A tryptophan on a β-strand lay at the heart of this site on a SinR-like protein from Enterobacterales, flanked by helices and charged side chains. The binder was an antibody Fv. Nothing was tested at the bench: all structures and effects on binding were model predictions.

Target: MARYIITYDLVNRKDYGPLIERIKKYRKWAHPLESVWIVMTDDSATKIRDDLKNCLDNDDKVLVMKTTQGASWSGLNNNVSEWIKNNPAS

Starting Fv: VH: EVQLVESGGGLVQPGGSLRLSCAASGFTISDYEIHWVRQAPGKGLEWVASIWYGGRLKYYADSVKGRFTISADTSKNTAYLQMNSLRAEDTAVYYCARKTIPPYVSTGDTRYYWGQGTLVTVSS VL: DIQMTQSPSSLSASVGDRVTITCRASQDIDDYLAWYQQKPGKAPKLLIYSATSLESGVPSRFSGSRSGTDFTLTISSLQPEDFATYYCQQTDNAFTSLTFGQGTKVEIK

Co-folded model of the target and the binder:
């Protein structure tokens, strides 16, 4: 199971619901910043991107990147901090 | 101390309307998921509606879609359930609930704070 | 959506009996399951969270277990105050609804 960062730019004030529902189906996730998520999955970055694109309009932008072990942060919610510590990159 | 207090229940005729309130204290309501769950007399617990991220996401059970609207007013720290076109089967005690963990992570912590409930009776 | 199938719907037992209630999830929900006790006219009271963890102040005669998508609440020695209806609830954030089992009414003989 690998750890991925997902980030997006959604054009205008569209309904974010379908995208958020799809991301939460990864079962292990954190939402550290408004447009940034971290997930754990056996899926590839390409499969994640393709699945998320089904929830996006043509002018929306998404980036999916596999992370390494190292992470540093400031100002995040304590639950997110604990989640990152408890879900290291493999 | 986290508290949730429901109000606004009462007796209403079929086709009528009521607005339920869930007054929150000890936390900022827009930071958490707020859920409405109901229980008809002698029946089990049934989820009704949820509001997430201060109202950016709203979800409804199929049995209430189009008739009920969930909302929140951050200035009053209160969630609402507007119930329209009420039917006899909507008769229930309505609870509001908040998960103990804000919606920033997937978590094994599955606990909720519950209010005491407010009774809605839909009867001719 | 996910369904929670709870059994039995009711049971009668004597003080001192071991009581077992089961709940099956229609999909994998990891440990994201809670057990509640509810007495008439009261809000549900949490007993077990995360499938196996005992809530503070709950007697140790209550325990929870998991095998795959099958979850079990056990009362090791039934007491008179345990007369109530018990509910399981899936609490997985992947699902937008709160899904409950239909309840098990425990009656004391």
């Amino acid at each position: 199971m690998a750890r991925y960062i997902i980030t997006y730019d959604l054009v205008n004030r569209k309904d974010y619901g379908p995208l958020i529902e799809r991301i939460k189906k990864y079962r292990k996730w954190a939402h550290p910043l408004e447009s940034v998520w971290i997930v754990m999955t056996d899926d590839s970055a390409t499969k994640i991107r393709d699945d998320l694109k089904n929830c996006l309009d043509n002018d929306d932008k998404v980036l999916v990147m596999k992370t390494t072990q190292g992470a540093s942060w400031s100002g995040l919610n304590n639950n997110v901090s604990e989640w990152i510590k408890n879900n290291p990159a493999s | 101390e986290v508290q949730l207090v429901e109000s606004g229940g009462g007796l209403v005729q079929p086709g009528g309307s009521l607005r339920l309130s869930c007054a929150a204290s000890g936390f900022t309501i827009s930071d958490y998921e707020i859920h409405w769950v109901r229980q008809a007399p002698g029946k089990g617990l049934e989820w009704v509606a949820s509001i997430w991220y201060g109202g950016r996401l709203k979800y409804y059970a199929d049995s209430v879609k189009g008739r009920f609207t969930i909302s929140a007013d951050t200035s009053k720290n209160t969630a609402y359930l507007q119930m329209n076109s009420l039917r006899a089967e909507d008769t229930a005690v309505y609870y509001c609930a908040r998960k103990t963990i804000p919606p920033y992570v997937s978590t094994g912590d599955t606990r909720y704070y519950w209010g005491q409930g407010t009774l809605v009776t839909v009867s001719s | 959506d996910i369904q929670m199938t709870q059994s039995p719907s009711s049971l009668s037992a004597s003080v001192g009996d071991r009581v077992t209630i089961t709940c099956r999830a229609s999909q994998d929900i990891d440990d994201y399951l809670a057990w509640y006790q509810q007495k008439p006219g009261k809000a549900p009271k949490l007993l077990i969270y995360s499938a196996t963890s005992l809530e503070s102040g709950v007697p140790s005669r209550f325990s929870g277990s998991r095998s795959g998508t099958d979850f079990t609440l056990t009362i090791s020695s039934l007491q008179p105050e345990d007369f109530a209806t018990y509910y399981c609830q899936q609490t997985d954030n992947a699902f937008t609804s709160l899904t409950f089992g239909q309840g098990t009414k425990v009656e004391i003989k």

Residues are numbered sequentially along each chain, not by an antibody scheme. H: and L: mark the heavy and light chains, and unprefixed residues are the target's.

At the outset, CDR-H3 lay along the strand carrying Trp29, CDR-H2 covered Ile20 and His31, and the light chain faced Lys24, Lys25 and Arg27. Each round made its swaps on the template, the best design so far.

Round 1's variant, with L:Ile29Leu and L:Tyr32Val in CDR-L1, was predicted to bind worse than the template. Both original residues had only grazed Arg27, so their contacts explained little, and the variant could not be placed reliably on the target. The swaps may have disturbed the loop's own shape.

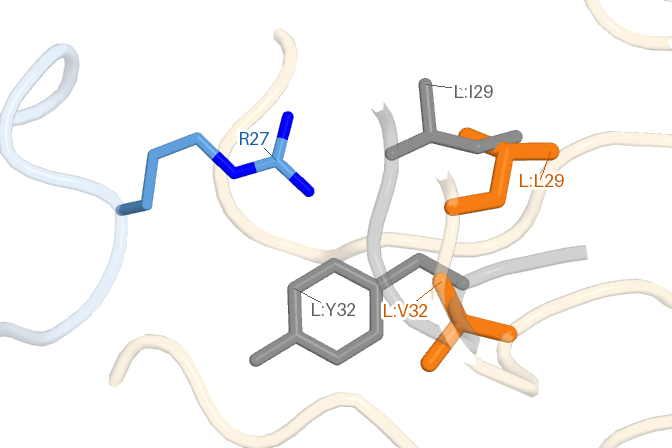
L:Ile29Leu and L:Tyr32Val beside Arg27, with old side chains gray, new ones orange and target residues blue. Each close-up shows one of several predicted models, with close polar atoms joined by dashes; the text follows the consensus of the predictions, so the two can differ.

Given H:Leu57Val, H:Tyr104Phe and H:Val105Leu, round 2 was expected to fall short of the template. H:Leu57 had rested on Gly17 and Ile20, H:Tyr104 on Asn77, and H:Val105 among Ala30, Asn79, Val80 and Trp83. No dependable complex emerged. Even conservative swaps alter reach and branching, which a close-fitting surface may not tolerate.

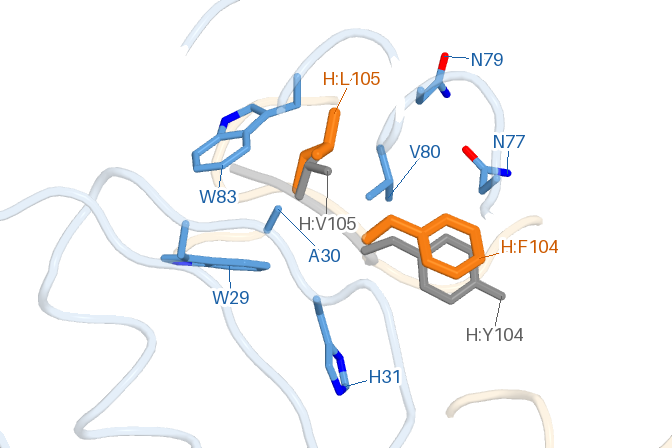
H:Val105Leu and H:Tyr104Phe near Ala30, His31, Asn77, Val80 and Trp83.

In round 3, H:Tyr104Ser and H:Ser106Gly left the Fv a far weaker binder in the model, with an uncertain placement. H:Ser106 had hydrogen-bonded to Trp83 and the backbone of Arg27 and Trp29, while the main chains of H:Tyr104 and H:Ser106 paired with His31 and Trp29. Removing a ring and a hydroxyl while adding glycine's flexibility probably loosened this pairing.

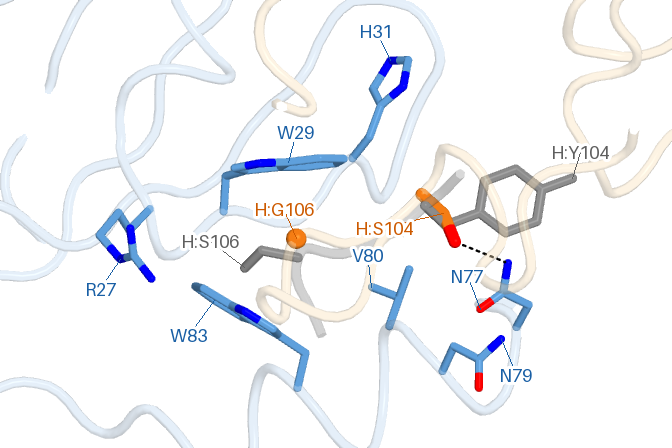
H:Ser106Gly and H:Tyr104Ser with Arg27, Trp29, His31, Asn77 and Trp83.

Round 4 combined H:Tyr104Asp, H:Val105Ile and L:Asp28Gln, and the computed effect on binding was unfavorable. The swaps replaced the ring on Asn77 with a charge, enlarged the residue against Val80 and Trp83, and neutralized a salt-bridge partner of Arg27. Without a trustworthy structure, these possible costs could not be separated.

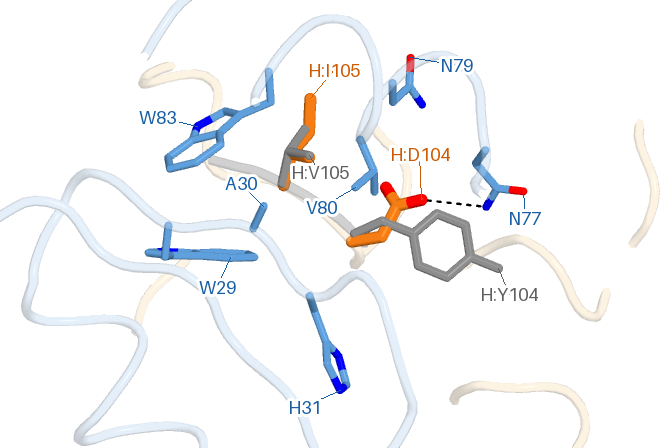
H:Val105Ile and H:Tyr104Asp among Ala30, His31, Asn77, Val80 and Trp83.

After H:Val105Asp, H:Ser106Gly and L:Asn93Ser in round 5, predicted affinity stood far below the template's. L:Asn93 and H:Ser106 had both leaned on Trp29, and H:Val105 had occupied a largely nonpolar niche. The new arrangement was unresolved, but burying a carboxylate there would probably mean stripping away its water with little compensation.

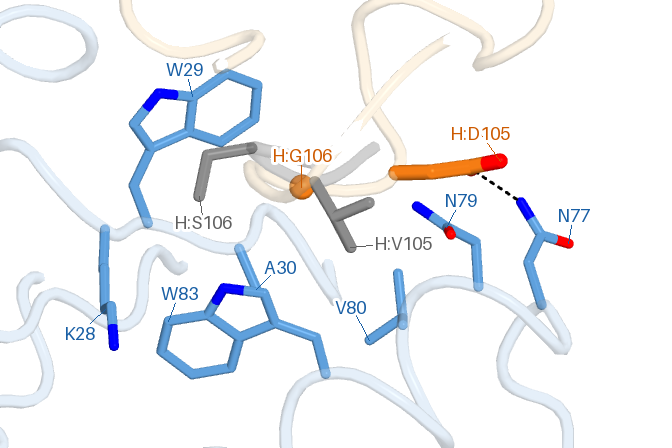
H:Val105Asp and H:Ser106Gly near Lys28, Trp29, Ala30, Val80 and Trp83.

What H:Tyr104Ser, H:Val105Asp and H:Ser106Gly did in round 6 was greatly weaken predicted binding. The side chains that had met Asn77, Val80 and Trp83 were all replaced, and again no convincing complex formed. Every large loss so far included H:Ser106Gly, although it was never tried alone.

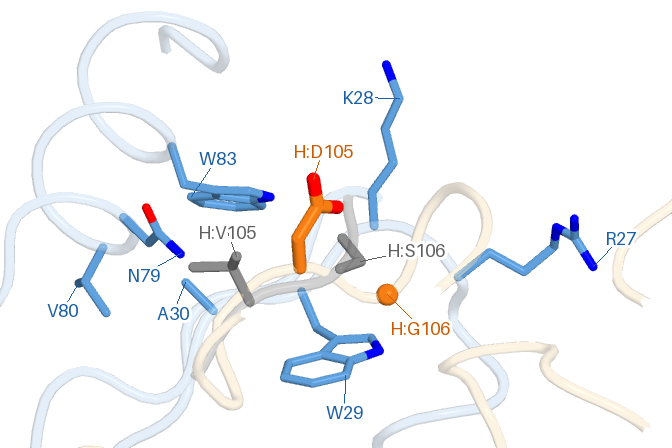
H:Val105Asp and H:Ser106Gly with Arg27, Trp29, Ala30, Val80 and Trp83.

Round 7's variant, with H:Tyr104Phe, L:Asn93Pro and L:Phe95Tyr, was predicted to bind better and became the template. H:Phe104 kept the backbone bond to His31 and the packing on Asn77, so the hydroxyl seemed dispensable and this swap was unlikely to explain round 2 by itself. In CDR-L3, L:Pro93 traded contact with Trp29 for a backbone hydrogen bond to Lys24. L:Tyr95 packed against and hydrogen-bonded to Lys25, where phenylalanine had made no lasting contact. L:Asp92 also gained a salt bridge to Lys25, and engaging that lysine plausibly outweighed contacts lost elsewhere.

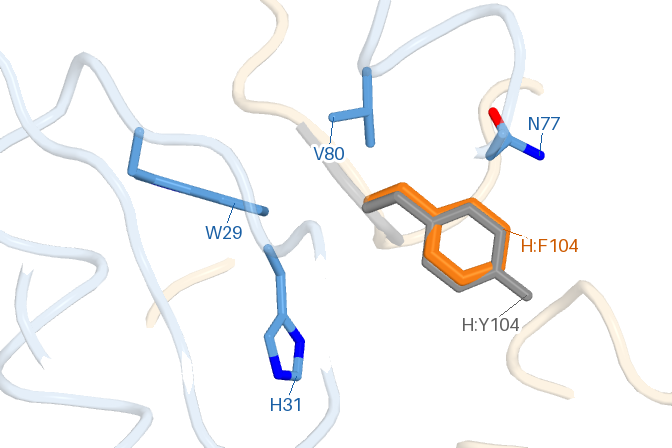
H:Tyr104Phe with Trp29, His31, Asn77 and Val80.

Given H:Tyr59Gln, L:Tyr32Trp and L:Ala94Glu, round 8 was expected to fall far short of the template. H:Gln59 gained a hydrogen bond to Glu21, and L:Glu94 formed salt bridges with Lys25 and Arg27. However, alanine's packing on Lys24 vanished, L:Trp32 only brushed Arg27, and both L:Asp92 and L:Tyr95 lost Lys25. The new charge pairs seemed to displace a better-fitting arrangement.

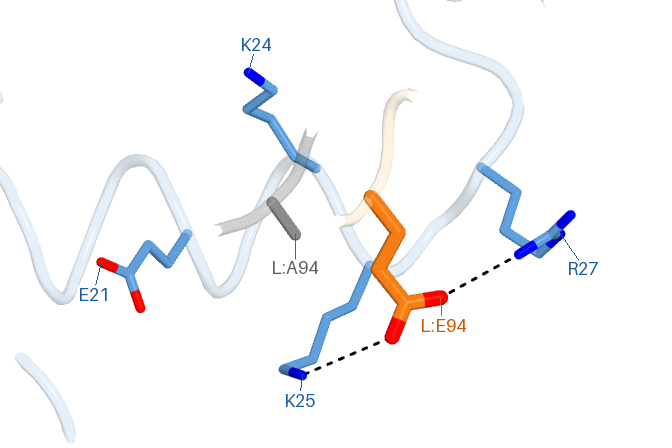
L:Ala94Glu among Glu21, Lys24, Lys25 and Arg27.

In round 9, H:Glu33Asp, H:Tyr53Thr and H:Pro103Ile made the Fv a stronger predicted binder, and all were carried forward. In CDR-H1, the shorter H:Asp33 formed a salt bridge with Lys24, which glutamate had scarcely reached. H:Thr53 gave up tyrosine's hydrogen bond and packing with His31, but H:Trp52 settled onto Ile20 and Glu21. H:Ile103, like the proline, made only glancing contact. A better-placed charge and closer tryptophan packing may have supplied the gain.

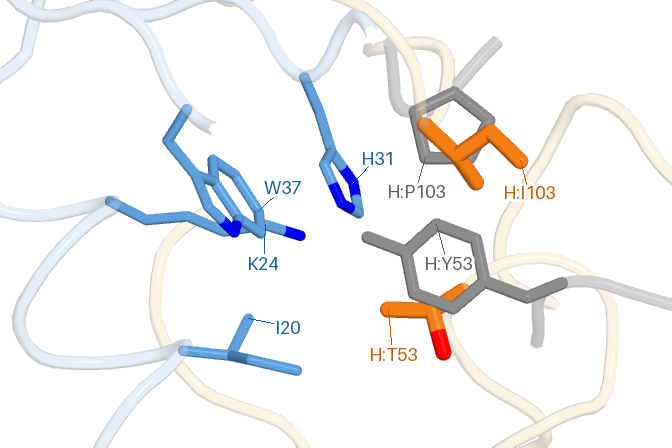
H:Tyr53Thr and H:Pro103Ile near Ile20, Lys24, His31 and Trp37.

Round 10 brought H:Ile103Thr, H:Phe104Met and L:Tyr32Ala, with a strongly unfavorable computed effect on binding. H:Thr103 remained marginal, and H:Met104 preserved the old contacts while also reaching Val80. The clearest loss was at L:Tyr32, whose ring had packed on Arg27 and whose hydroxyl could hydrogen-bond to it. Alanine did neither, and a renewed salt bridge from L:Asp28 apparently could not compensate.

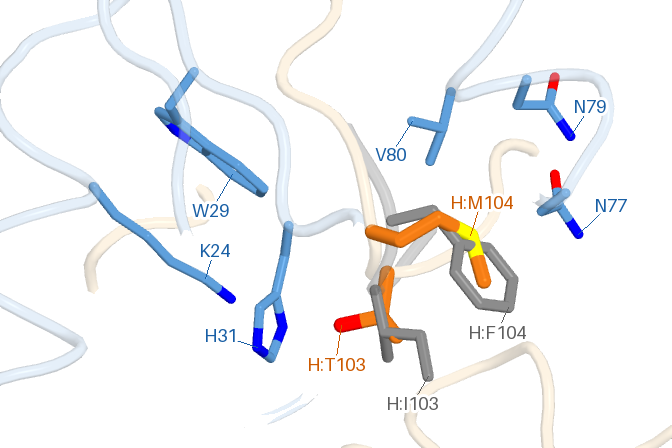
H:Phe104Met and H:Ile103Thr with Trp29, His31, Asn77 and Val80.

After H:Ile101Tyr and H:Ser106Asp in round 11, modelled affinity stood below the template's. H:Tyr101 packed on Trp29, which isoleucine had only skimmed. H:Asp106 retained the main-chain pairing but lost serine's side-chain bonds to the backbone of Arg27 and Trp29, along with contact to Lys28. A likely reason was that a hydroxyl can donate a hydrogen bond to a backbone carbonyl, whereas a carboxylate cannot.

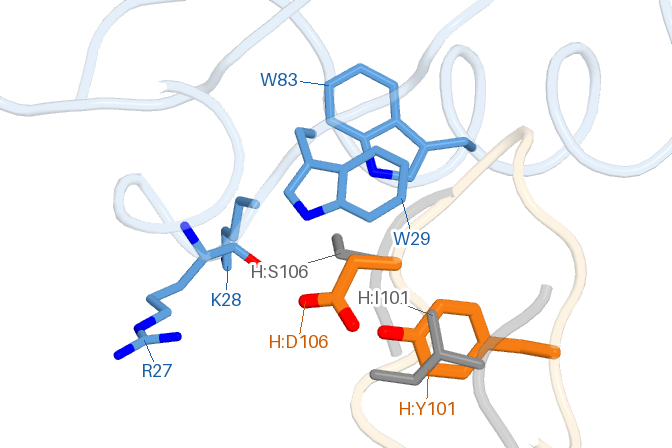
H:Ser106Asp and H:Ile101Tyr beside Arg27, Lys28, Trp29 and Trp83.

What H:Ile103Leu, H:Ser106Asp and L:Pro93Lys did in round 12 was sharply weaken predicted binding, leaving no credible structure. H:Ile103 and L:Pro93 had made little direct contact in this template. Beyond the loss of serine's hydroxyl, replacing proline may have relaxed CDR-L3 while bringing a positive charge near Lys24.

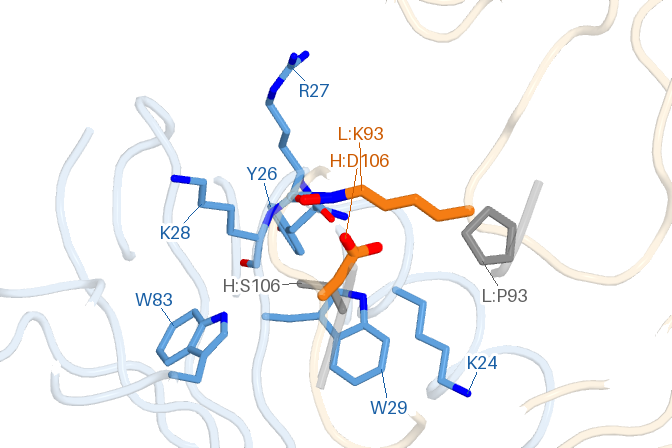
H:Ser106Asp and L:Pro93Lys near Lys24, Arg27, Trp29 and Trp83.

Round 13's variant, with H:Ser106Asn, L:Asp92Leu and L:Thr96Lys, was predicted to bind far worse. Asparagine, a hydrogen-bond donor, kept the link to Arg27's backbone but lost the side-chain bond to Trp29's. L:Leu92 abandoned the salt bridge with Lys25. L:Lys96 hardly met Glu21, which threonine had packed against and hydrogen-bonded through its backbone. An opposite charge seemed a poor substitute for a close fit.

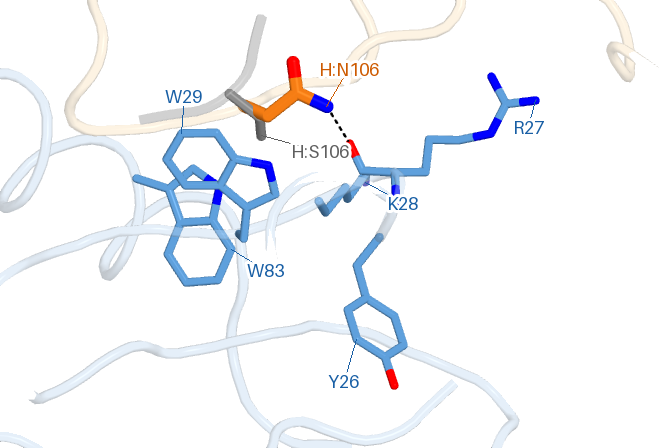
H:Ser106Asn with Arg27, Lys28, Trp29 and Trp83.

Given H:Ile29Val and H:Thr53Leu, round 14 was expected to surpass the template, and it took the template's place. Neither residue at H:29 made steady contact with the target. H:Leu53 packed on Ile20 and His31, where threonine had merely brushed Ile20. Its longer nonpolar side chain was the likelier source of the gain, which came despite some lost contacts, including a salt bridge from L:Asp30 to Arg27.

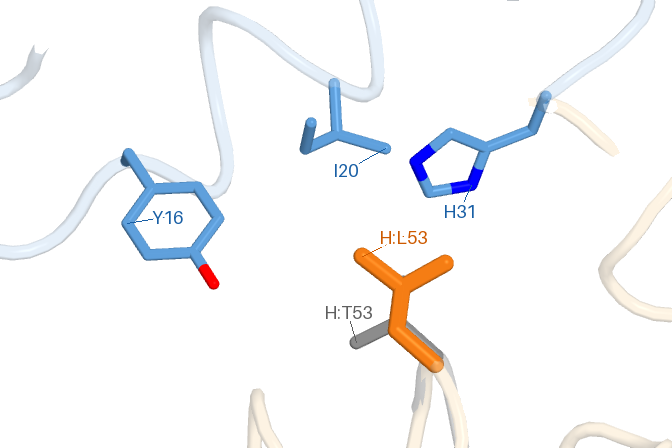
H:Thr53Leu beside Tyr16, Ile20 and His31.

In round 15, H:Leu53Val, H:Arg56Asn and H:Leu57Arg left the Fv a far weaker predicted binder. The leucines had covered Tyr16, Ile20 and His31, and H:Arg56 had formed a salt bridge with Glu34. None of the replacements held the target. The Fv shifted, gaining some CDR-H3 contacts but losing those of H:Asp33 with Lys24 and H:Trp52 with Ile20, which suggested that CDR-H2 helped set the whole orientation.

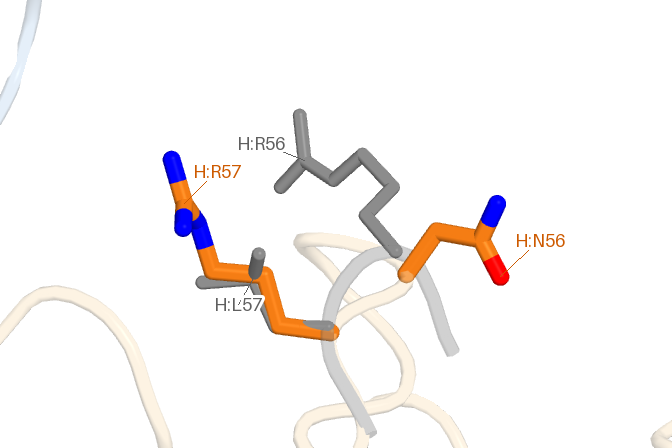
H:Leu57Arg and H:Arg56Asn, with the old binder overlaid on the new pose and no target residue near enough to draw.

The best design was that of round 14, predicted to bind far better than the starting Fv and with a confidently modelled interface. It carried H:Ile29Val, H:Glu33Asp, H:Tyr53Leu, H:Pro103Ile, H:Tyr104Phe, L:Asn93Pro and L:Phe95Tyr.

Final Fv: VH: EVQLVESGGGLVQPGGSLRLSCAASGFTVSDYDIHWVRQAPGKGLEWVASIWLGGRLKYYADSVKGRFTISADTSKNTAYLQMNSLRAEDTAVYYCARKTIPIFVSTGDTRYYWGQGTLVTVSS VL: DIQMTQSPSSLSASVGDRVTITCRASQDIDDYLAWYQQKPGKAPKLLIYSATSLESGVPSRFSGSRSGTDFTLTISSLQPEDFATYYCQQTDPAYTSLTFGQGTKVEIK

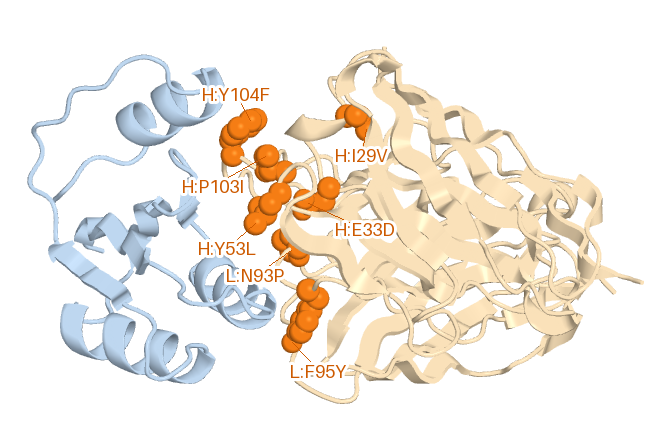
The final complex, with the target pale blue, the binder pale orange and side chains differing from the start as orange spheres.

Because swaps always came in groups, the preferences at single positions remained inferences. Along the Trp29 strand, the predictions favored main-chain pairing supported by an aromatic ring at H:104, a compact valine at H:105 against Val80 and Trp83, and serine's small hydroxyl at H:106. Around Ile20 they favored nonpolar cover from H:Trp52, H:Leu53 and H:Leu57, with H:Arg56 reaching Glu34. The basic patch suited short carboxylates, H:Asp33 for Lys24 and L:Asp92 for Lys25 or Arg27, together with tyrosines at L:32 and L:95 to lie against the long target side chains. L:Pro93, a small L:Ala94 and L:Thr96 on Glu21 completed the fit.

The predictions disfavored designs that replaced H:Val105 or H:Ser106, removed the tyrosine at L:32, stripped CDR-H2 of its leucines and arginine, or put long charged side chains into CDR-L3, even where the charges looked complementary.